A nanobody against the archaeal UPF0235 protein D7H99_01040

The nanobody covered a surface of the archaeal UPF0235 protein D7H99_01040 made up of a strand near the amino terminus, a loop displaying a tryptophan, and the largely hydrophobic face of the last helix. Most of the contact came from the binder's long CDR3 loop, with smaller contributions from CDR1 and CDR2.

Target sequence, possibly one domain of the protein: MTLDGQAILHVKVHPAAKEEGIIGYNEWSGELKIAVKAIAEGGKANKALIHVISKSFNLPKEAVEITTGLKLKSKKVKLSTTDIQQIKDIIERKLA

Starting nanobody: QVQLQESGGGLVQAGDSLRLSCAASGRTSGISAMGWFRQAPGKEREFVAASGRNTEYADSVKGRFTISRNNAKNTVYLQMNSLKPEDTAVYYCVAAELSVGRSDDGSNATLYWGQGTQVTVSS

Computed backbone of the complex, before any changes:
């Protein structure tokens, strides 16, 4: 039947920021820099990260999962999507 | 799918200048950054300079090396002035392309490396 697709993002989280969103990209590590307003306390930054990614990539929050680095600023985030090229295109537009 | 061709290496005296070039060919439309790393005998490969969203230099080369890029030719240049024996190394061109992995084991960056060009600075 239907096969699930996925995209994996390497993310560096910047908590307690004035504004949230995709703020940069490190070409050599492949890390996407994402700012969240939430502080790094009690999972608040993780929850905020999921919301920012959900909004940025037009995905339901249930399609966004932090799979590695729950207690670290450097994380892997799985997106449940079949359209990998669209994810790349959105990143490129945000960084342009 | 991207090939990098370095040129310009050689043997020079301390204080001399040398200009390295690196041309990218193949599927180059996705390259977002190009730069240089170097590796001296018995040492780890280290970052030298990059031209991408920003221009960056290693502290050890600031003020002496200048990176520039000709996007129309997909070519990056490294002008190396006031060379020191400590600059002796194999210099590798590198190009970076944004990628999005499909598995936890995958990388979200695709790097293409040249074969390297030797720079030797004698005292």
């Amino acid at each position: 039947m239907t096969l699930d697709g996925q995209a994996i993002l390497h993310v560096k989280v910047h908590p307690a920021a004035k504004e949230e969103g995709i703020i940069g990209y490190n070409e050599w590590s492949g890390e996407l820099k994402i700012a969240v307003k939430a502080i790094a306390e009690g999972g608040k930054a993780n929850k905020a990260l999921i919301h920012v990614i959900s909004k940025s990539f037009n995905l339901p929050k249930e399609a966004v999962e932090i799979t590695t680095g729950l207690k670290l600023k450097s994380k892997k985030v799985k997106l449940s999507t079949t359209d990998i090229q669209q994810i790349k295109d959105i990143i490129e537009r945000k960084l342009a | 799918q991207v090939q990098l061709q370095e040129s310009g290496g050689g043997l020079v005296q301390a204080g001399d200048s040398l200009r390295l070039s690196c041309a990218a060919s193949g599927r180059t439309s996705g390259i977002s950054a190009m730069g240089w790393f170097r590796q001296a005998p018995g040492k780890e490969r280290e970052f030298v300079a990059a031209s991408g969203r920003n221009t960056e230099y290693a502290d050890s080369v600031k003020g002496r090396f200048t990176i520039s890029r000709n996007n129309a030719k997909n070519t990056v240049y490294l002008q190396m002035n006031s060379l020191k024996p400590e600059d002796t190394a194999v210099y590798y061109c590198v190009a970076a392309e944004l990628s999005v992995g499909r598995s936890d084991d995958g990388s979200n960056a695709t790097l293409y490396w040249g074969q390297g060009t030797q720079v030797t600075v004698s005292s």

The structures and binding effects described here were all computed predictions, and none was measured. Residues are numbered sequentially along each chain, without an antibody numbering scheme. Every mutation was in the binder, and each trial was built on and compared with the working design, the best one up to that point.

1. The mutation V100W enlarged a CDR3 valine that lay against the target's Ala7 and the helix residues Ile84, Ile87 and Lys88. The predicted call was that binding stayed about level, so valine remained. The tryptophan kept Lys88 but otherwise moved to target Tyr25, Gly30, Leu32, Ile91 and Leu95. The backbone hydrogen bond with target Ile8 passed from binder Gly101 to Arg102, and that with Gln6 from Arg102 to Ser103. The loop had apparently slipped by a residue, trading one hydrophobic patch for another of similar value.

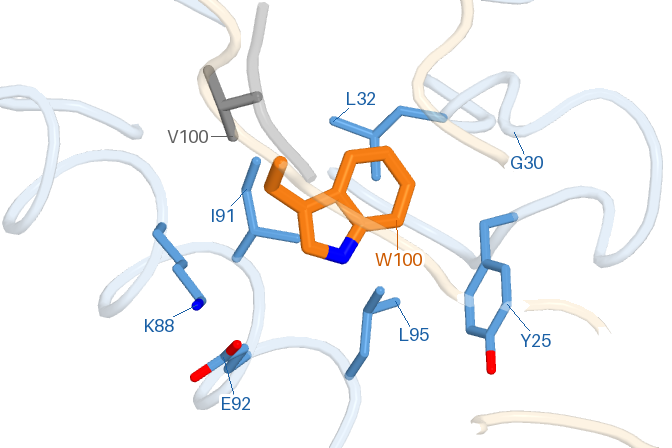
V100W near target Tyr25, Leu32, Lys88 and Ile91, with the old side chain gray, the new one orange and the target's residues blue. Each close-up shows one of several predicted models, with close polar atoms joined by dashes; a bond that most other predictions lack is treated as absent in the text.

2. N108L replaced a CDR3 asparagine that rested on target Leu9 and His10 and hydrogen-bonded through its backbone to Tyr25. Swapping in leucine left a far weaker predicted binder, and the mutation was dropped. No reliable complex emerged. Leucine is similar in size but lacks the polar amide, which the loop may have needed in this setting.

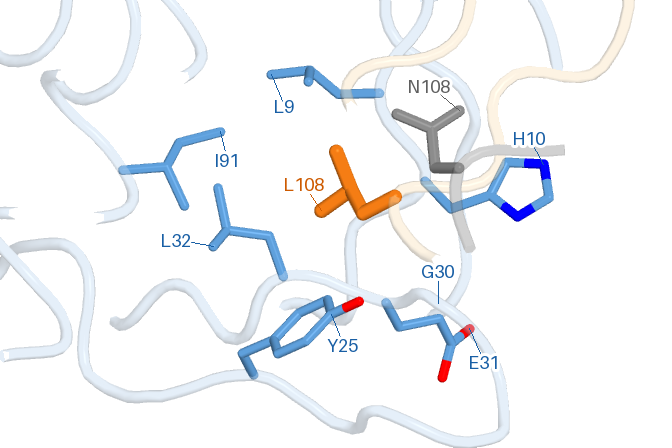
N108L with target Leu9, His10, Tyr25 and Leu32.

3. S107G removed the side chain of a CDR3 serine that had no consistent contact with the target. The computed verdict was a gain, and the variant became the working design. Gly107 only grazed target His10, Ser29 and Gly30, but its neighbors changed: binder Asn108 formed a backbone-to-backbone hydrogen bond with target Gly30, and Asp104 settled against Lys76, while Val100 left Ala7. Glycine's small size and backbone freedom probably let the loop sit more closely.

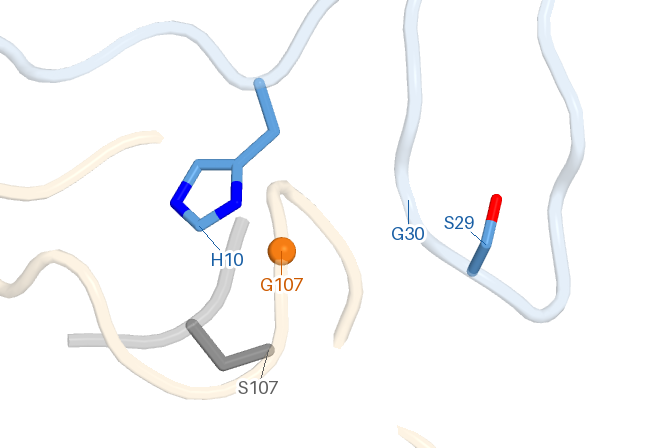
S107G beside target His10, Ser29 and Gly30.

4. A96I, D104W, G107Y and L111F put larger side chains along CDR3. Ala96 had touched target Glu27 and Trp28, Leu111 had also met Trp28, Asp104 had leaned on Lys76 with a backbone hydrogen bond, and Gly107 had skimmed His10, Ser29 and Gly30. The set amounted to a large downgrade in predicted binding and was discarded. The variant could not be placed with confidence. Crowding was a plausible cause, though no single mutation could be blamed.

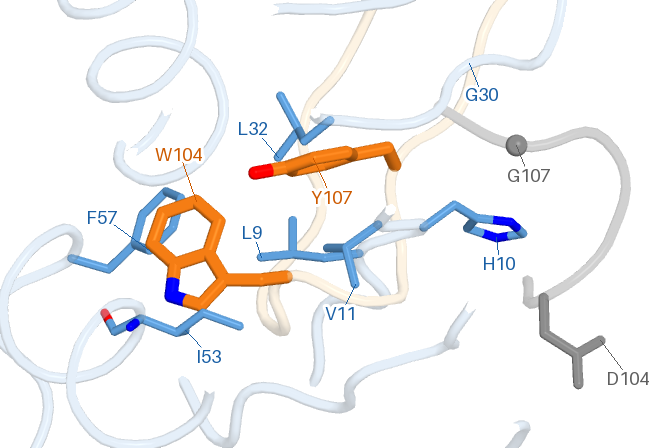
D104W and G107Y laid onto the earlier design's pose, with target Leu9, His10, Gly30 and Leu32.

5. V94M lengthened a valine at the base of CDR3 that contacted target Trp28. What followed was a severe impairment of modelled binding, and valine stayed. There was no dependable pose to inspect. Binder Ala33, Ala50, Val94, Ala96 and Leu111 together surrounded that tryptophan, so the longer methionine may have intruded on the space its ring needed.

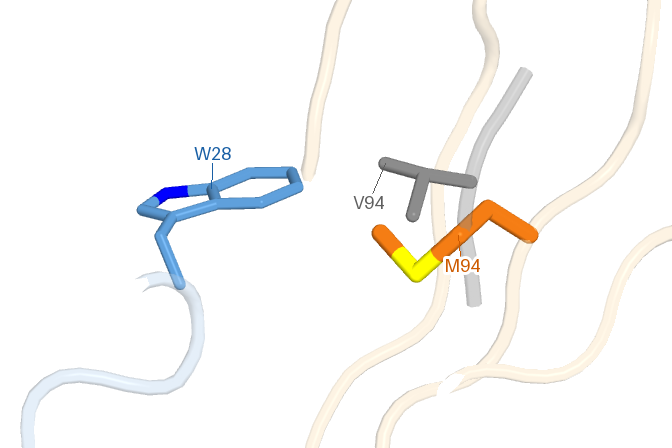
V94M next to target Trp28.

6. V100W, R102T, D104Q and G106S altered the middle of CDR3. Val100 had lain on target Ile84, Ile87 and Lys88, and Asp104 on Lys76, while Arg102 had brushed Asp4, Gln6 and Ile8, and Gly106 had brushed His10. The call was for predicted binding to fall sharply, and none of the mutations was kept. With no credible complex, the cause stayed unresolved. V100W had been neutral alone, but in a design that still carried Ser107.

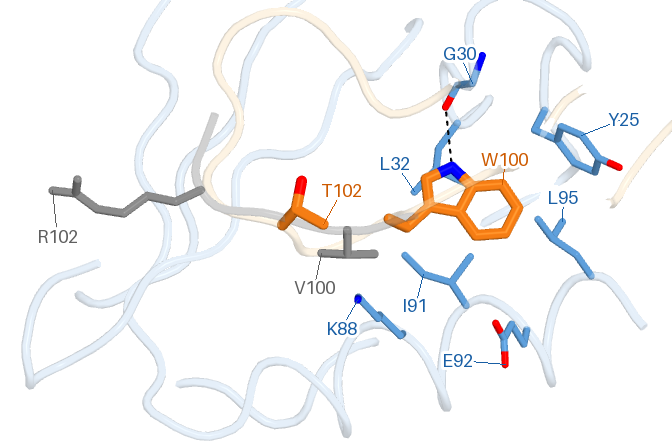
V100W and R102T, with target Tyr25, Leu32, Lys88 and Ile91.

7. S103L put a hydrophobic side chain in place of a CDR3 serine in faint contact with target Ile8 and His10. The swap left a binder expected to be much weaker, so serine was retained. No binding arrangement was well supported, and the serine's sparse contacts did not explain so large an effect. Leucine may have been too bulky for the loop's path along the strand.

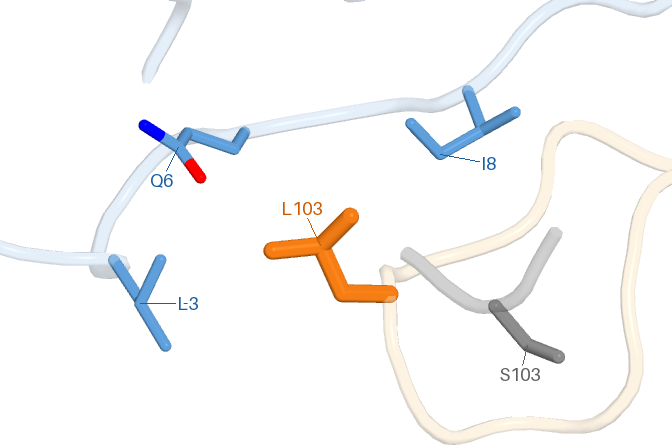
S103L near target Leu3, Gln6 and Ile8.

8. G107Q gave a long polar side chain to the glycine that passed lightly over target His10, Ser29 and Gly30. The predicted verdict was a loss, and glycine stayed. Gln107 found no steady partner. Binder Asn108 touched target Gly30 but lost its backbone hydrogen bond there, and Asp104 no longer packed against Lys76. The interactions that had arrived with glycine thus left with it, suggesting that its value lay in the loop shape it allowed.

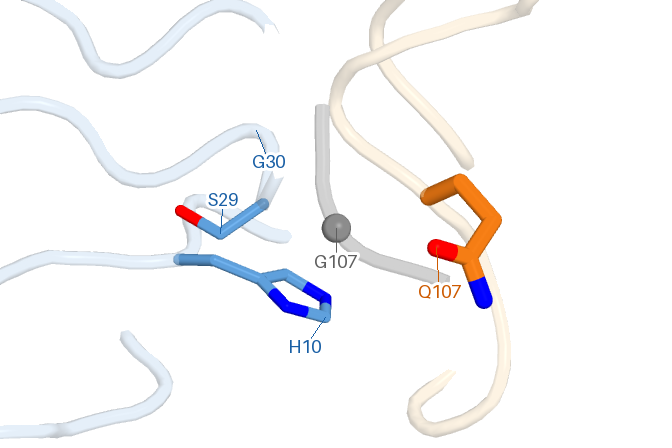
G107Q with target His10, Ser29 and Gly30.

9. A96S added a hydroxyl to the CDR3 alanine lying against target Glu27 and Trp28. This counted as an upgrade to modelled binding and entered the working design. Ser96 kept both contacts and hydrogen-bonded to the backbone of Glu27, and Ser32 in the binder's CDR1 gained its own hydrogen bond to that glutamate. Serine was apparently small enough to fit beside the tryptophan while satisfying a polar group on the target's loop.

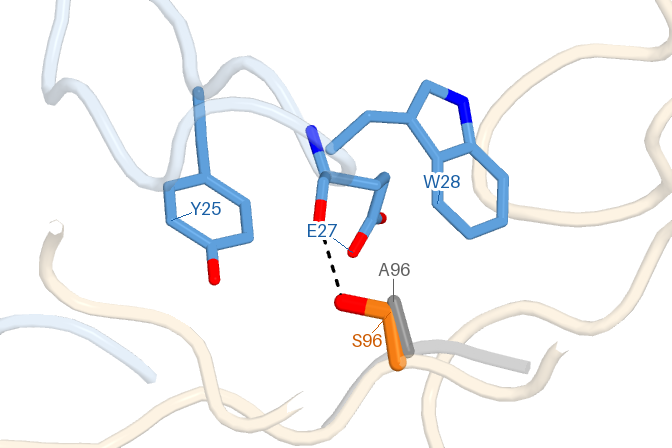
A96S with target Tyr25, Glu27 and Trp28.

10. S32T added a methyl group to the CDR1 serine now hydrogen-bonded to target Glu27. The predicted consequence was impaired binding, and the mutation was set aside. Thr32 only skimmed target Tyr25 and Glu27, and the hydrogen bond was gone. In this design, the branched side chain probably held its hydroxyl where it had no partner.

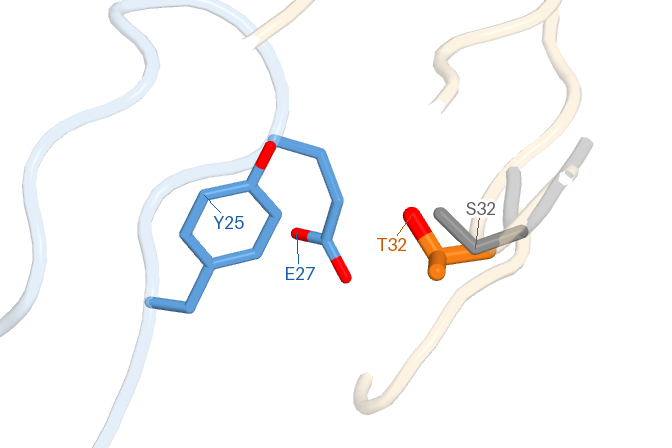
S32T beside target Tyr25 and Glu27.

11. S96A, S103D, G107S and N108G were made together. Ser96 had been bonded to target Glu27, Ser103 had grazed Ile8, and Gly107 had grazed His10, Ser29 and Gly30. Asn108 had rested on Leu9 and His10, bonding to the backbones of Ile8 and His10 through its side chain and to Tyr25 and Gly30 through its main chain. The computed call put binding far down, and the working design stood. Ala96 kept its packing, but the hydrogen bonds to Glu27 from positions 96 and 32 disappeared. Asp103, Ser107 and Gly108 made only slight contacts, and a new contact between binder Val100 and target Leu9 did not compensate. Undoing earlier gains and removing the asparagine probably both contributed, though their shares could not be separated.

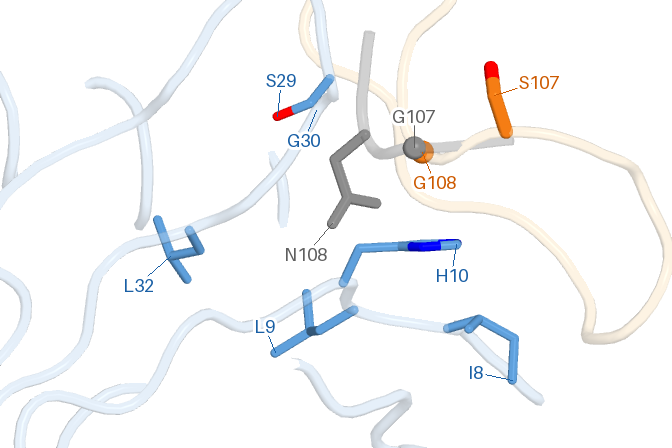
N108G and G107S with target Ile8, Leu9, His10 and Gly30.

12. N108L was tried again, now alongside Gly107 and Ser96, replacing the asparagine whose amide bonded to the backbones of target Ile8 and His10. Swapping it in gave a weaker predicted binder, and it was not adopted. This time leucine packed among target Leu9, Tyr25, Gly30, Leu32 and Ile91, keeping the main-chain bonds to Tyr25 and Gly30. Binder Asp104 gained a salt bridge with Lys76 and moved its backbone bond to His10, while Leu98 shifted from Lys88 to Glu92. The hydrophobic fit seemingly fell short of repaying the loss of the amide's bonds and of the link from binder Ser32 to Glu27.

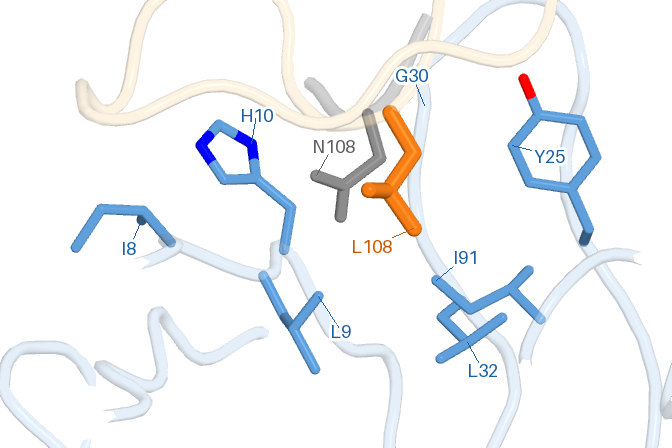
N108L among target Leu9, Tyr25, Leu32 and Ile91.

13. A33Y, L98F, G106D and G107P spanned CDR1 and CDR3. Ala33 had touched target Glu27 and Trp28, and Leu98 had touched Tyr25, Lys88 and Ile91. Gly106 had a backbone bond to His10, and Gly107 lay lightly beside it. The predicted verdict was a heavy loss, and the set was rejected. No trustworthy pose was found. The aromatic rings may have crowded the target, or losing the glycines may have stiffened the loop in the wrong shape.

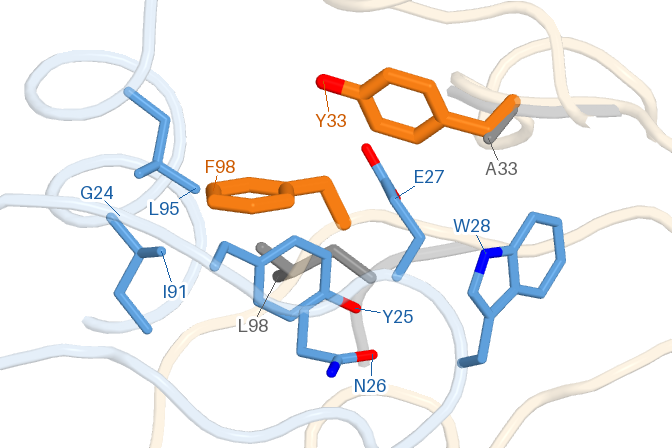
L98F and A33Y laid onto the earlier design's pose, with target Tyr25, Glu27, Trp28 and Ile91.

14. S103T added a methyl group to the serine that just reached target Ile8. It proved a roughly neutral mutation for predicted binding, and the working design was unchanged. Thr103 brushed target Leu3 and Ile8 without other changes in contact. The position seemed to tolerate a small polar residue where it had not tolerated leucine.

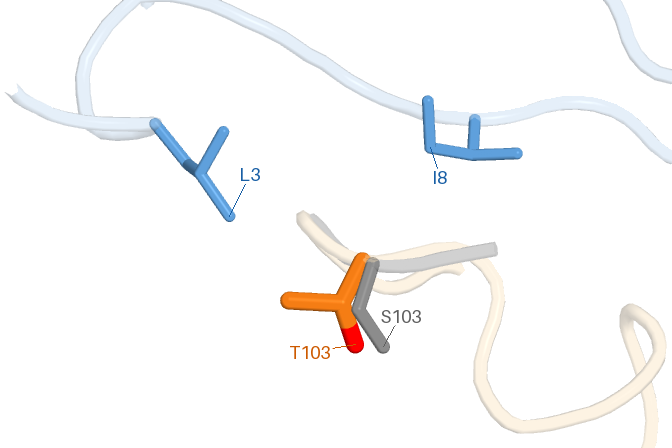
S103T near target Leu3 and Ile8.

15. S32N, V100L, D105A and G107R came next. Ser32 had bonded to target Glu27, Val100 had sat on Ile84, Ile87 and Lys88, Asp105 had no regular partner, and Gly107 had skimmed His10, Ser29 and Gly30. What followed was a marked impairment of computed binding, and nothing was carried forward. The complex was too uncertain to read. Losing Gly107 was a reasonable suspect, given the glutamine result, but the trial did not isolate it.

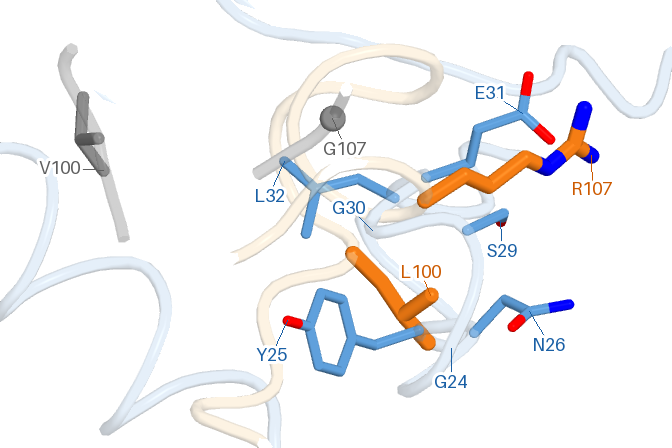
V100L and G107R laid onto the earlier design's pose, with target Tyr25, Ser29, Gly30 and Leu32.

16. N108F put an aromatic ring in place of the asparagine bonded to target Ile8, His10, Tyr25 and Gly30. The call was a steep drop in predicted binding, so asparagine remained. The variant had no convincing pose. Phenylalanine gave up the amide, as leucine had, and was probably also too large for the space leucine had occupied.

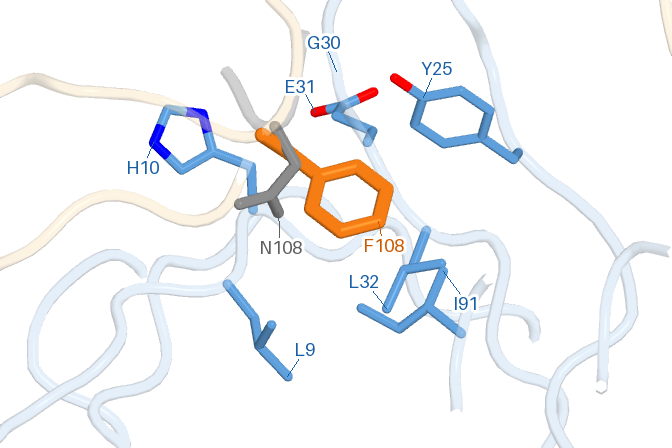
N108F with target Leu9, His10, Tyr25 and Leu32.

17. S32T, G101R, S103T and N108L were combined. Ser32 had bonded to target Glu27, Gly101 had paired its backbone with Ile8, Ser103 had grazed Ile8, and Asn108 had bonded to Ile8, His10, Tyr25 and Gly30. The swaps left a stronger predicted binder, which became the working design. Thr32 now hydrogen-bonded to target Tyr25, Arg101 kept the backbone pairing, and Thr103 brushed Leu3 and Ile8. Leu108 packed among Tyr25, Gly30, Leu32 and Ile91 and retained the bond to Gly30. As in trial 12, binder Asp104 formed a salt bridge with Lys76 and a backbone bond to His10, and Leu98 moved from Lys88 to Glu92. S32T and N108L had each been unfavorable alone and S103T neutral, so the mutations probably depended on one another. G101R was never tested alone and could not be given the credit.

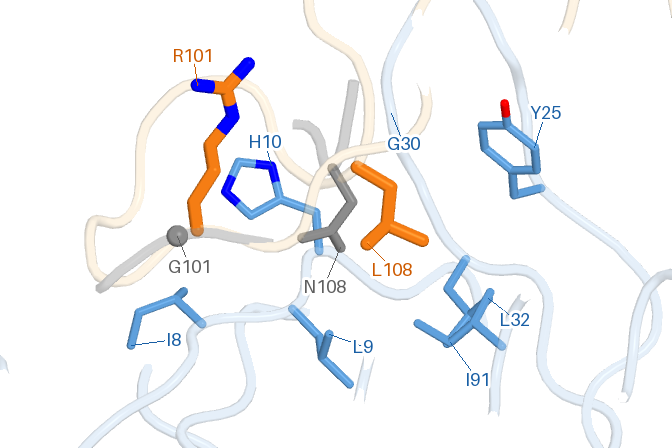
N108L and G101R with target Ile8, Tyr25, Leu32 and Ile91.

The design from trial 17 was the best overall, carrying S32T, A96S, G101R, S103T, S107G and N108L. It was predicted to bind far better than the starting nanobody, with moderate confidence in the modelled interface.

Final nanobody: QVQLQESGGGLVQAGDSLRLSCAASGRTSGITAMGWFRQAPGKEREFVAASGRNTEYADSVKGRFTISRNNAKNTVYLQMNSLKPEDTAVYYCVASELSVRRTDDGGLATLYWGQGTQVTVSS

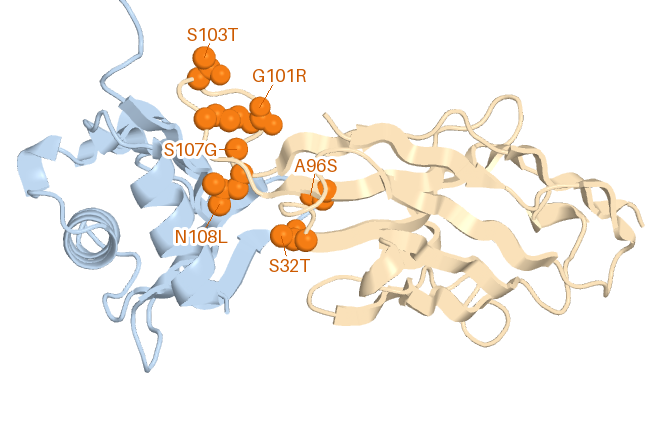
The whole final complex, with the target pale blue, the binder pale orange and the side chains that differ from the start as orange spheres.

Against this target, the predictions favored compact side chains around Trp28, supplied by binder Ala33, Ala50, Val94, Ser96 and Leu111, with a small hydroxyl at 96 to bond to the backbone of Glu27. Aliphatic Leu98 and Val100 covered the target's helix, and Arg53 held Leu95. Along the target's first strand, the binder relied on backbone hydrogen bonds from positions 101 and 104 to Ile8 and His10. Arg102 bonded to the backbones of target Leu3, Asp4, Gln6 and Thr82, and the acidic Asp104 paired with Lys76.

The predictions also favored glycine at binder position 107 and serine or threonine at 103. Positions 32 and 108 depended on context: serine and asparagine were preferred to single replacements, whereas threonine bonded to Tyr25 and leucine packed against Leu32 and Ile91 were favored only in the final combination. The changes to avoid were methionine at 94, leucine at 103, phenylalanine or an unaccompanied leucine at 108, and the side chains tried at 107. Extra bulk alone never improved predicted binding.